# Side-chain replacements in a minibinder designed against a UPF0102 protein

Target, UPF0102 protein HMPREF0994_06954 from Bacillota: MNKRELGESYEEAASLYLQKKGVRIAERNFRCRQGEVDLIGWDGEYLVFFEVKYRKNKNAGYPEESVGTGKQKKICGVADYYLYQRRLGESIPVRFDVVAICGECVNWYQNAFDYIRRY

Starting minibinder, 73 residues: MKKYKSLTAKIEKDGNTLILNLKLLRFDGRSHNSTFFQPIKNADDLEKGYKKYLKYIKKVMKELEVDKLIFER

Structure prediction before any mutation:
Amino acid sequence: MNKRELGESYEEAASLYLQKKGVRIAERNFRCRQGEVDLIGWDGEYLVFFEVKYRKNKNAGYPEESVGTGKQKKICGVADYYLYQRRLGESIPVRFDVVAICGECVNWYQNAFDYIRRY
Amino acid sequence: MKKYKSLTAKIEKDGNTLILNLKLLRFDGRSHNSTFFQPIKNADDLEKGYKKYLKYIKKVMKELEVDKLIFER
Repeated sequence: MNKRELGESYEEAASLYLQKKGVRIAERNFRCRQGEVDLIGWDGEYLVFFEVKYRKNKNAGYPEESVGTGKQKKICGVADYYLYQRRLGESIPVRFDVVAICGECVNWYQNAFDYIRRY
Repeated sequence: MKKYKSLTAKIEKDGNTLILNLKLLRFDGRSHNSTFFQPIKNADDLEKGYKKYLKYIKKVMKELEVDKLIFER
């Protein structure tokens, strides 16, 4: 299984996990000029942009979850674009989460970084 | 001194899977969830799975120096 196929497999696993936790998945692999986001979904009233990570050899319940500043900016840019394109308005609460999968464990880090709006 | 205020643990069975749900709450109010899965085929697997999860909970409490453990039903 190549790297792309492996990534798609773990994104599917994250999607199923999140759905079991009550998240309604709206988009998978959403791409625009500003960047791409692995999953977009609704967690109650929150519109959530998810970064999915995989760590093959980590079996602890606390893998590192950081998202680099550059990628944070890209994901925030995607959020700006998505809200505009879907005519969702700026009053909708937005959240950025990380889902990290390692072996038989899923870690869901809610509110992993802040929303930096450009305007 | 301590980063983690509490670890909330819930062990539940979903079909043929034994699930451990952990929620770590930090003193700054942030939290994250960890979910573990293991298959169970019989009563022996269920007992062994419970013991493995309890051992792991103790390990997390010690390694992360968590202040409080909460078990949920």

The site centred on a target strand running from Cys105 to Tyr109. In the starting complex, the binder's third strand lay alongside it, with binder Asn33, Thr35 and Phe37 forming backbone hydrogen bonds to target Trp108, Val106 and Glu104, respectively. A target helix presented Tyr17, Lys20 and Lys21 to binder Thr35, Asp14 and Asn21, while Tyr56 and Leu64 of the binder helix rested against target Ala60 and Tyr62.

All structures and outcomes described here were predicted by a model, and none was checked by experiment. Each trial was compared with the parent, meaning the best design up to that point.

(1) The replacement p.Glu63Met, in the binder helix, left predicted binding about the same. Glu63 had no stable contact with the target, whereas methionine lay against target Tyr62. A flexible nonpolar side chain suits an aromatic ring, but the added contact brought no evident advantage, and the starting design remained the parent.

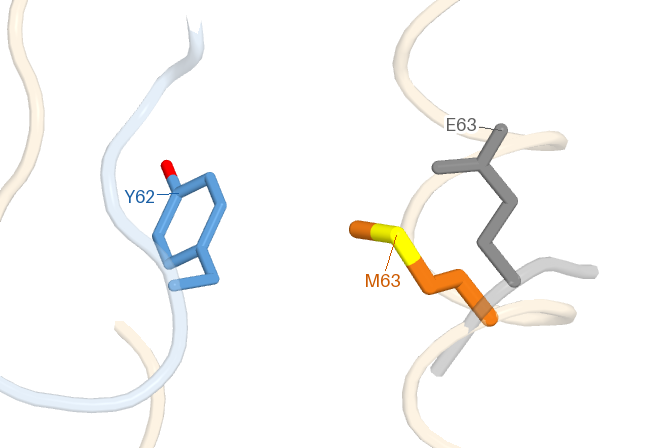
Binder p.Glu63Met beside target Tyr62, with the old side chain in gray, the new one in orange and the target in blue. Each close-up shows one of several predicted models, with close polar atoms joined by dashes; a bond that most other predictions lack is treated as absent in the text.

(2) With p.Phe37Asn, in the third strand, the design was less likely to bind, by the model. Phe37 had formed a backbone hydrogen bond with target Glu104, but the variant could not be placed reliably on the target, so its contacts were unknown. Asparagine is smaller, more polar and less suited to strands, and it may have unsettled this end of the pairing. Phe37 was kept.

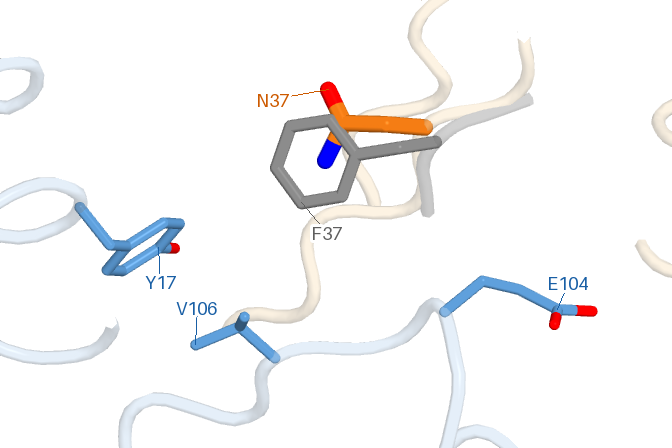
Binder p.Phe37Asn, superimposed on the parent's pose, with target Tyr17, Glu104 and Val106.

(3) The variant p.Ser31Val, toward the other end of that strand, was predicted to bind much more tightly. Serine had only grazed target Gln110; valine packed against it and formed a backbone hydrogen bond with it. Because that bond involves no side-chain atoms, valine probably helped in part through its branched shape, which favors the extended backbone needed to lengthen the pairing. This variant became the parent.

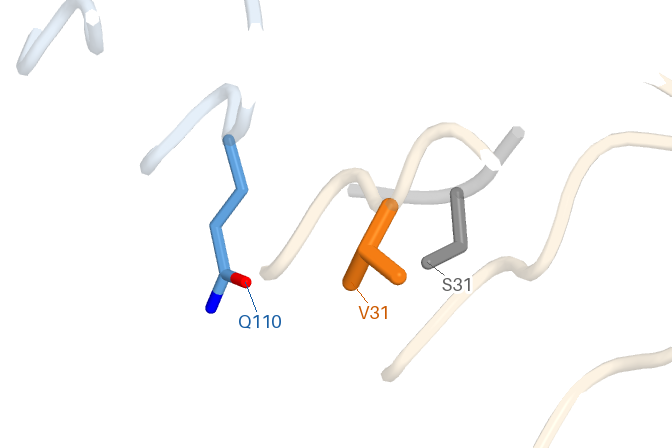
Binder p.Ser31Val with target Gln110.

(4) In the binder's second strand, p.Asn21Trp gave weaker predicted binding. The hydrogen bond from asparagine to target Lys21 gave way to packing of the tryptophan against target Tyr17 and Lys21. The larger surface apparently did not make up for losing a compact polar partner for the lysine, and the replacement was dropped.

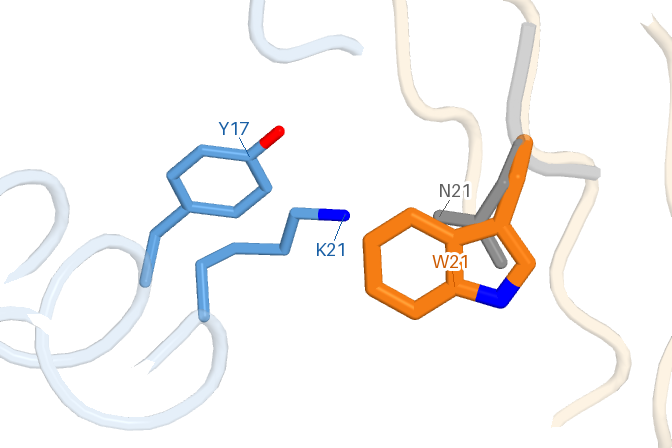
Binder p.Asn21Trp with target Tyr17 and Lys21.

(5) Tighter binding was predicted for p.Asn33Leu, in the middle of the third strand. Both the old and new residues made a backbone hydrogen bond with target Trp108 and packed against it, so the kinds of contact did not change. A nonpolar side chain plausibly matched the broad tryptophan ring better than an amide, which is costly to remove from water. Leu33 was carried forward with Val31.

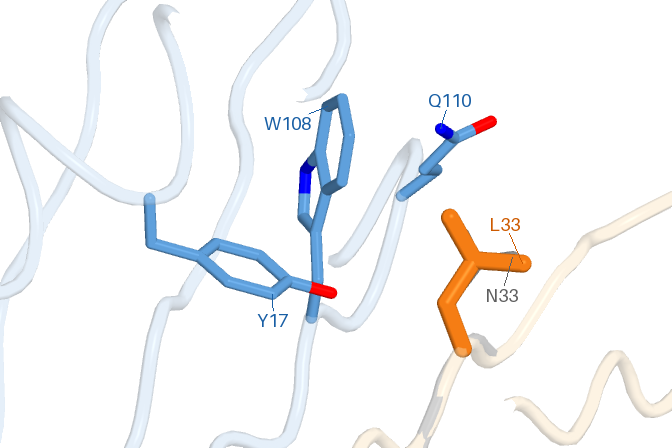
Binder p.Asn33Leu among target Tyr17, Trp108 and Gln110.

(6) The charge reversal p.Glu47Lys, in the binder helix, made no appreciable difference to predicted binding. Neither residue held a steady contact with the target, which probably explained the indifference to charge. The parent was unchanged.

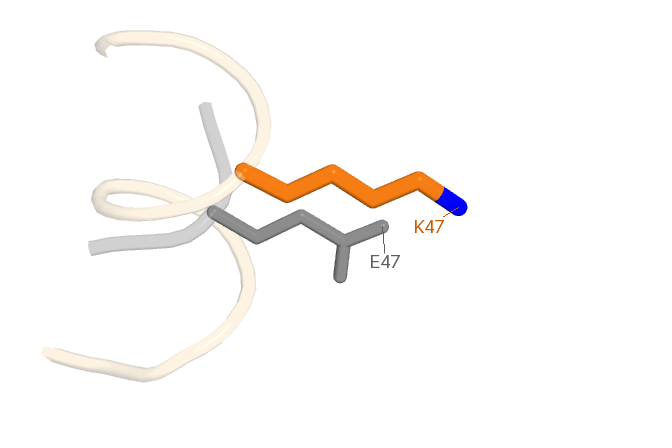
Binder p.Glu47Lys, with no target residue near enough to be drawn.

(7) Further along the helix, p.Tyr56Lys made the design more likely to bind, by the model. In the parent, Tyr56 had hydrogen-bonded to the backbone of target Ala60, whereas lysine made no lasting target contact. Elsewhere, binder Phe36 lost its packing against Ala60 and binder Val60 came to rest on target Tyr62. Removing the ring may have let the helix settle differently, but the contacts did not clearly explain the gain. Lys56 joined Val31 and Leu33 in the parent.

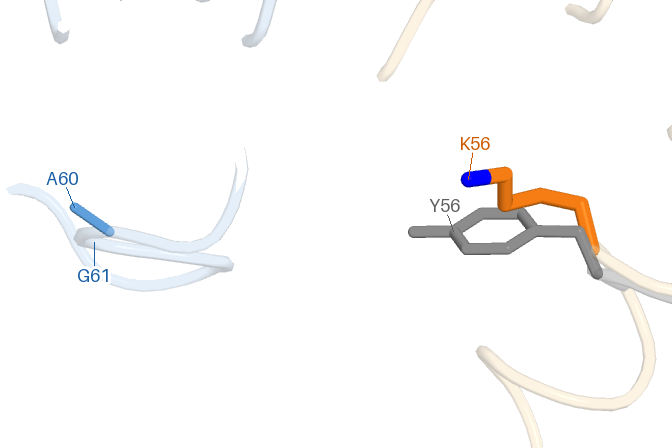
Binder p.Tyr56Lys near target Ala60 and Gly61.

(8) The variant p.Leu33Ile was predicted to bind about as tightly as the parent. Isoleucine preserved both the backbone hydrogen bond and the packing with target Trp108. Together with trial 5, this suggested that nonpolar character mattered more here than the position of the side-chain branch. Leu33 stayed.

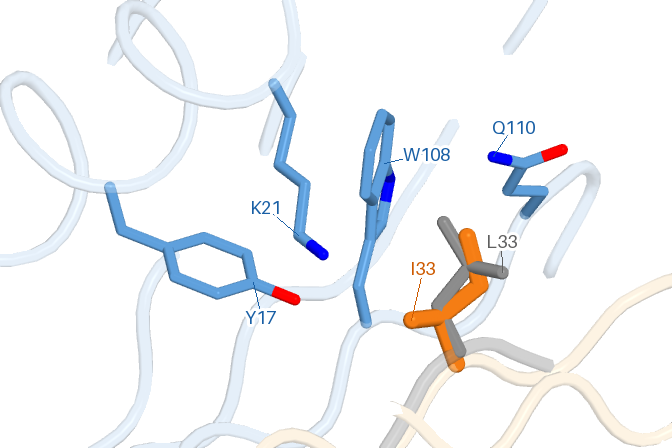
Binder p.Leu33Ile with target Tyr17, Lys21, Trp108 and Gln110.

(9) Predicted binding weakened with p.Phe37His. In this parent, Phe37 lay against target Tyr17 as well as making its backbone hydrogen bond with target Glu104. Histidine kept the bond but lost the packing, suggesting that a smaller, more polar ring was a poor substitute for the phenyl group. It was not adopted.

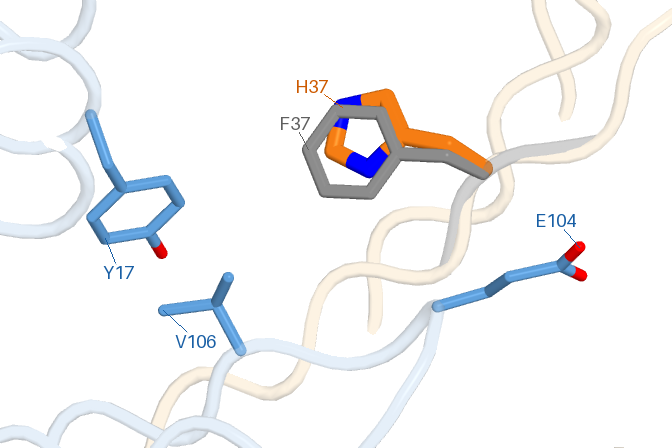
Binder p.Phe37His with target Tyr17, Glu104 and Val106.

(10) After p.Asp14Glu, in the first strand, the design was about equally likely to bind, by the model. Either acid formed a salt bridge with target Lys20, whose flexible side chain could presumably accommodate the extra length of glutamate. The parent retained Asp14.

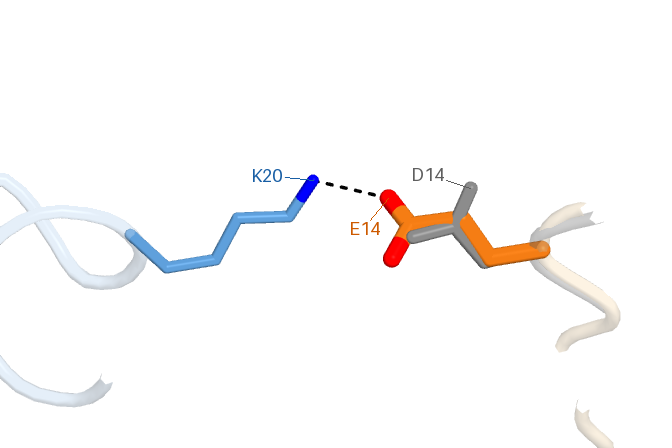
Binder p.Asp14Glu with target Lys20.

(11) In the third strand, p.Phe36Leu had little effect on predicted binding and was not carried forward. Leucine packed against target Cys105 as phenylalanine had, so this contact did not appear to require a ring. Binder Val60 also lost contact with target Tyr62 at no evident cost, which argued against that contact alone explaining trial 7.

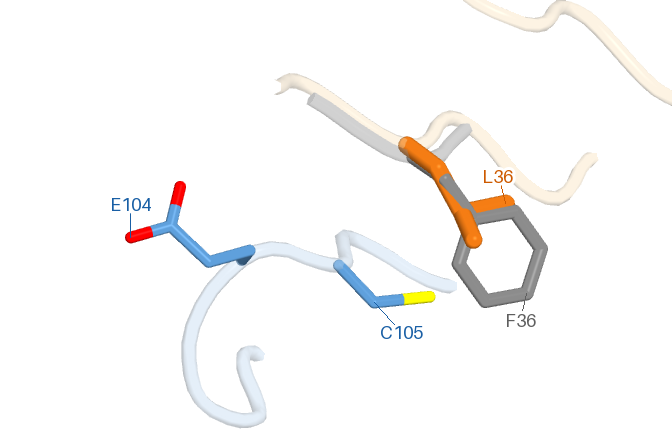
Binder p.Phe36Leu beside target Glu104 and Cys105.

(12) At the same position, p.Phe36Arg was predicted to bind much like the parent, which was retained. Arginine still lay against target Cys105, probably using the nonpolar stretch of its side chain. Binder Phe37 no longer packed against target Tyr17, so the value of phenylalanine at position 37 seemed to involve more than that contact.

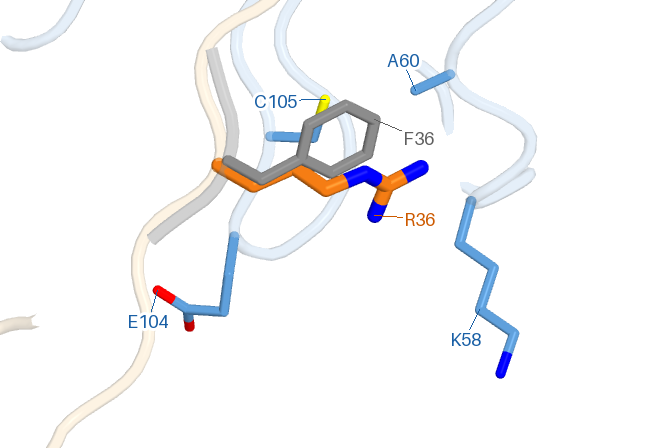
Binder p.Phe36Arg with target Lys58, Ala60, Glu104 and Cys105.

(13) The design carrying p.Phe37Leu was predicted to bind more weakly. Leucine maintained the backbone hydrogen bond with target Glu104 but not the packing against target Tyr17. Since asparagine, histidine and leucine all fell short, the position appeared to favor size, aromaticity and nonpolar character together. Phe37 again stayed in place.

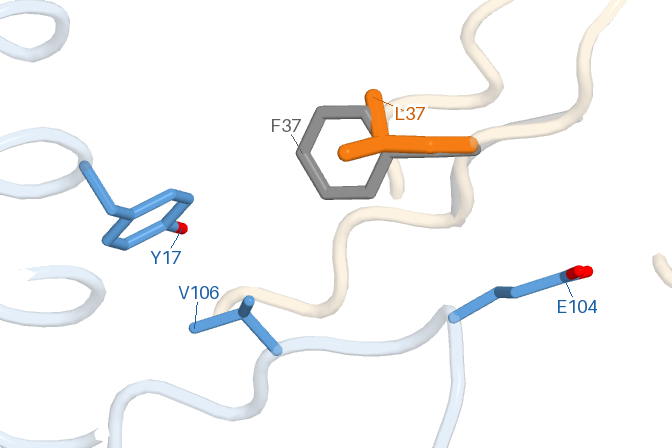
Binder p.Phe37Leu with target Tyr17, Glu104 and Val106.

(14) By the model, p.Asn21Leu made binding less likely. Leucine only brushed target Lys21, to which asparagine had been hydrogen-bonded, and binder Phe37 lost its contact with target Tyr17. Leucine and tryptophan differ greatly in size, yet neither side chain can accept a hydrogen bond from lysine, making that loss the simplest shared explanation. Asn21 was retained.

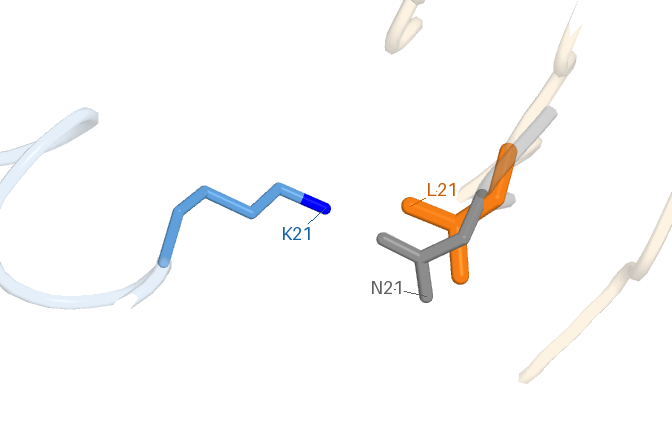
Binder p.Asn21Leu with target Lys21.

(15) Predicted binding was essentially unchanged by p.His32Lys, in the third strand. Histidine had hydrogen-bonded to target Asn107 and packed against target Tyr109; lysine lay against both and hydrogen-bonded to Tyr109, apparently an even exchange. Binder Arg30 also lost its hydrogen bond to the backbone of target Asn111, and binder Val60 its packing with target Tyr62. The parent kept His32.

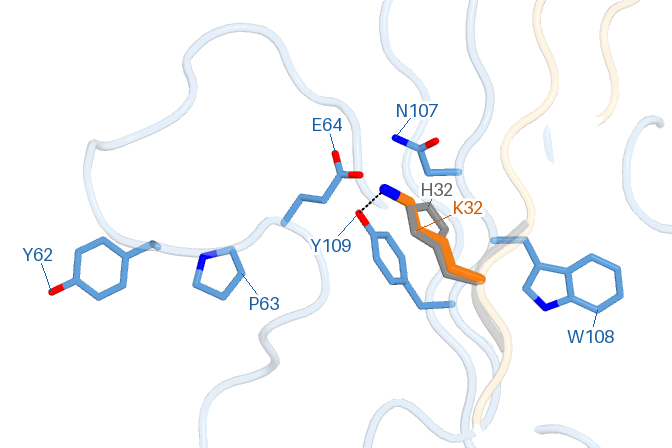
Binder p.His32Lys with nearby target residues, including Tyr62, Asn107, Trp108 and Tyr109.

(16) Early in the third strand, p.Arg30Glu led to much weaker predicted binding. Arginine had formed a salt bridge with target Asp114 and a hydrogen bond to the backbone of target Asn111. Glutamate hydrogen-bonded to Asn111 and packed against it, but the salt bridge was gone. Placing a negative charge near Asp114 probably turned attraction into repulsion, and the variant was set aside.

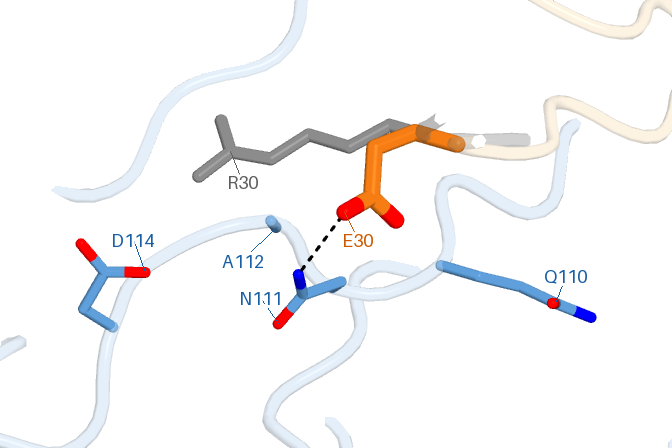
Binder p.Arg30Glu with target Gln110, Asn111, Ala112 and Asp114.

(17) With p.Arg30Tyr, the design was predicted to bind more weakly, and Arg30 was kept. Tyrosine packed against target Arg95, Gln110 and Asn111, and binder Arg26 gained a hydrogen bond to the Gln110 backbone. However, the salt bridge to target Asp114 and the bond to the Asn111 backbone were lost, as was the packing of binder Phe37 against target Tyr17. A neutral residue costing less than an acidic one was consistent with a preference for positive charge here.

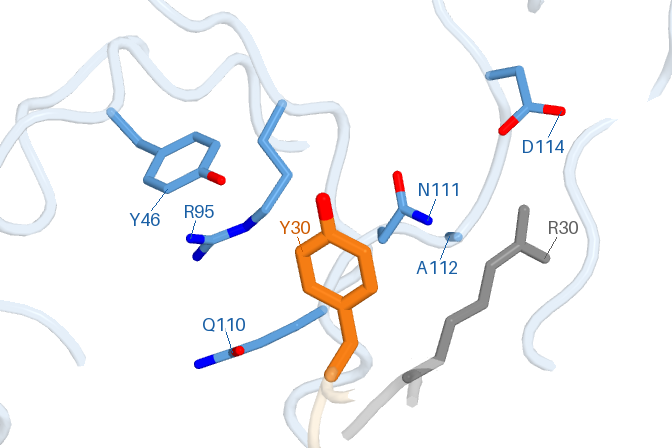
Binder p.Arg30Tyr with nearby target residues, including Arg95, Gln110, Asn111 and Asp114.

The best design of the series carried p.Ser31Val/p.Asn33Leu/p.Tyr56Lys. It had a confidently modelled interface and was predicted to bind much more tightly than the starting design.

Final minibinder: MKKYKSLTAKIEKDGNTLILNLKLLRFDGRVHLSTFFQPIKNADDLEKGYKKYLKKIKKVMKELEVDKLIFER

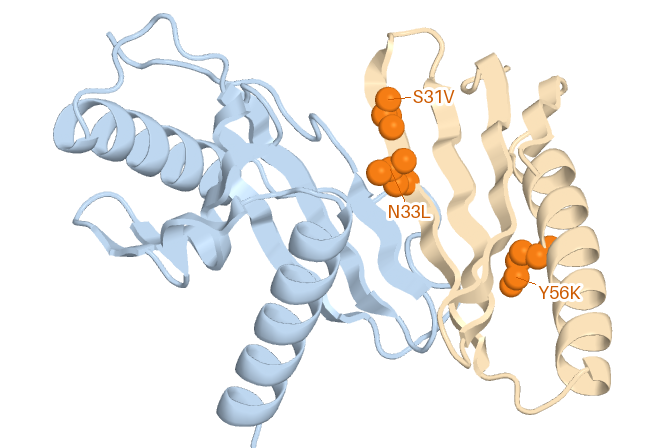
The whole final complex, with the target in pale blue, the binder in pale orange and the side chains that differ from the start as orange spheres.

Overall, the predictions favored a binder strand paired with the target from Glu104 to Gln110, through the backbones of binder positions 31, 33, 35 and 37. The preferred side chains were valine at 31 against target Gln110, leucine or isoleucine at 33 against target Trp108, and phenylalanine at 37 near target Tyr17. Around this core, they favored arginine at 30 facing target Asp114 and asparagine at 21 as a hydrogen-bond partner for target Lys21, while either acid at 14 served for target Lys20. Binder Ser34, Thr35 and Leu64 also contacted target Asn107, Tyr17 and Tyr62, respectively, but were never varied.

Binder positions 32, 36, 47 and 63 tolerated the replacements tried, and lysine was preferred to tyrosine at 56 for unclear reasons. The predictions argued against serine at 31, asparagine at 33, smaller side chains at 37, nonpolar residues at 21 and loss of the positive charge at 30, above all to an acid. Where added packing displaced a well-matched polar contact at 21 or 30, they favored keeping the polar contact.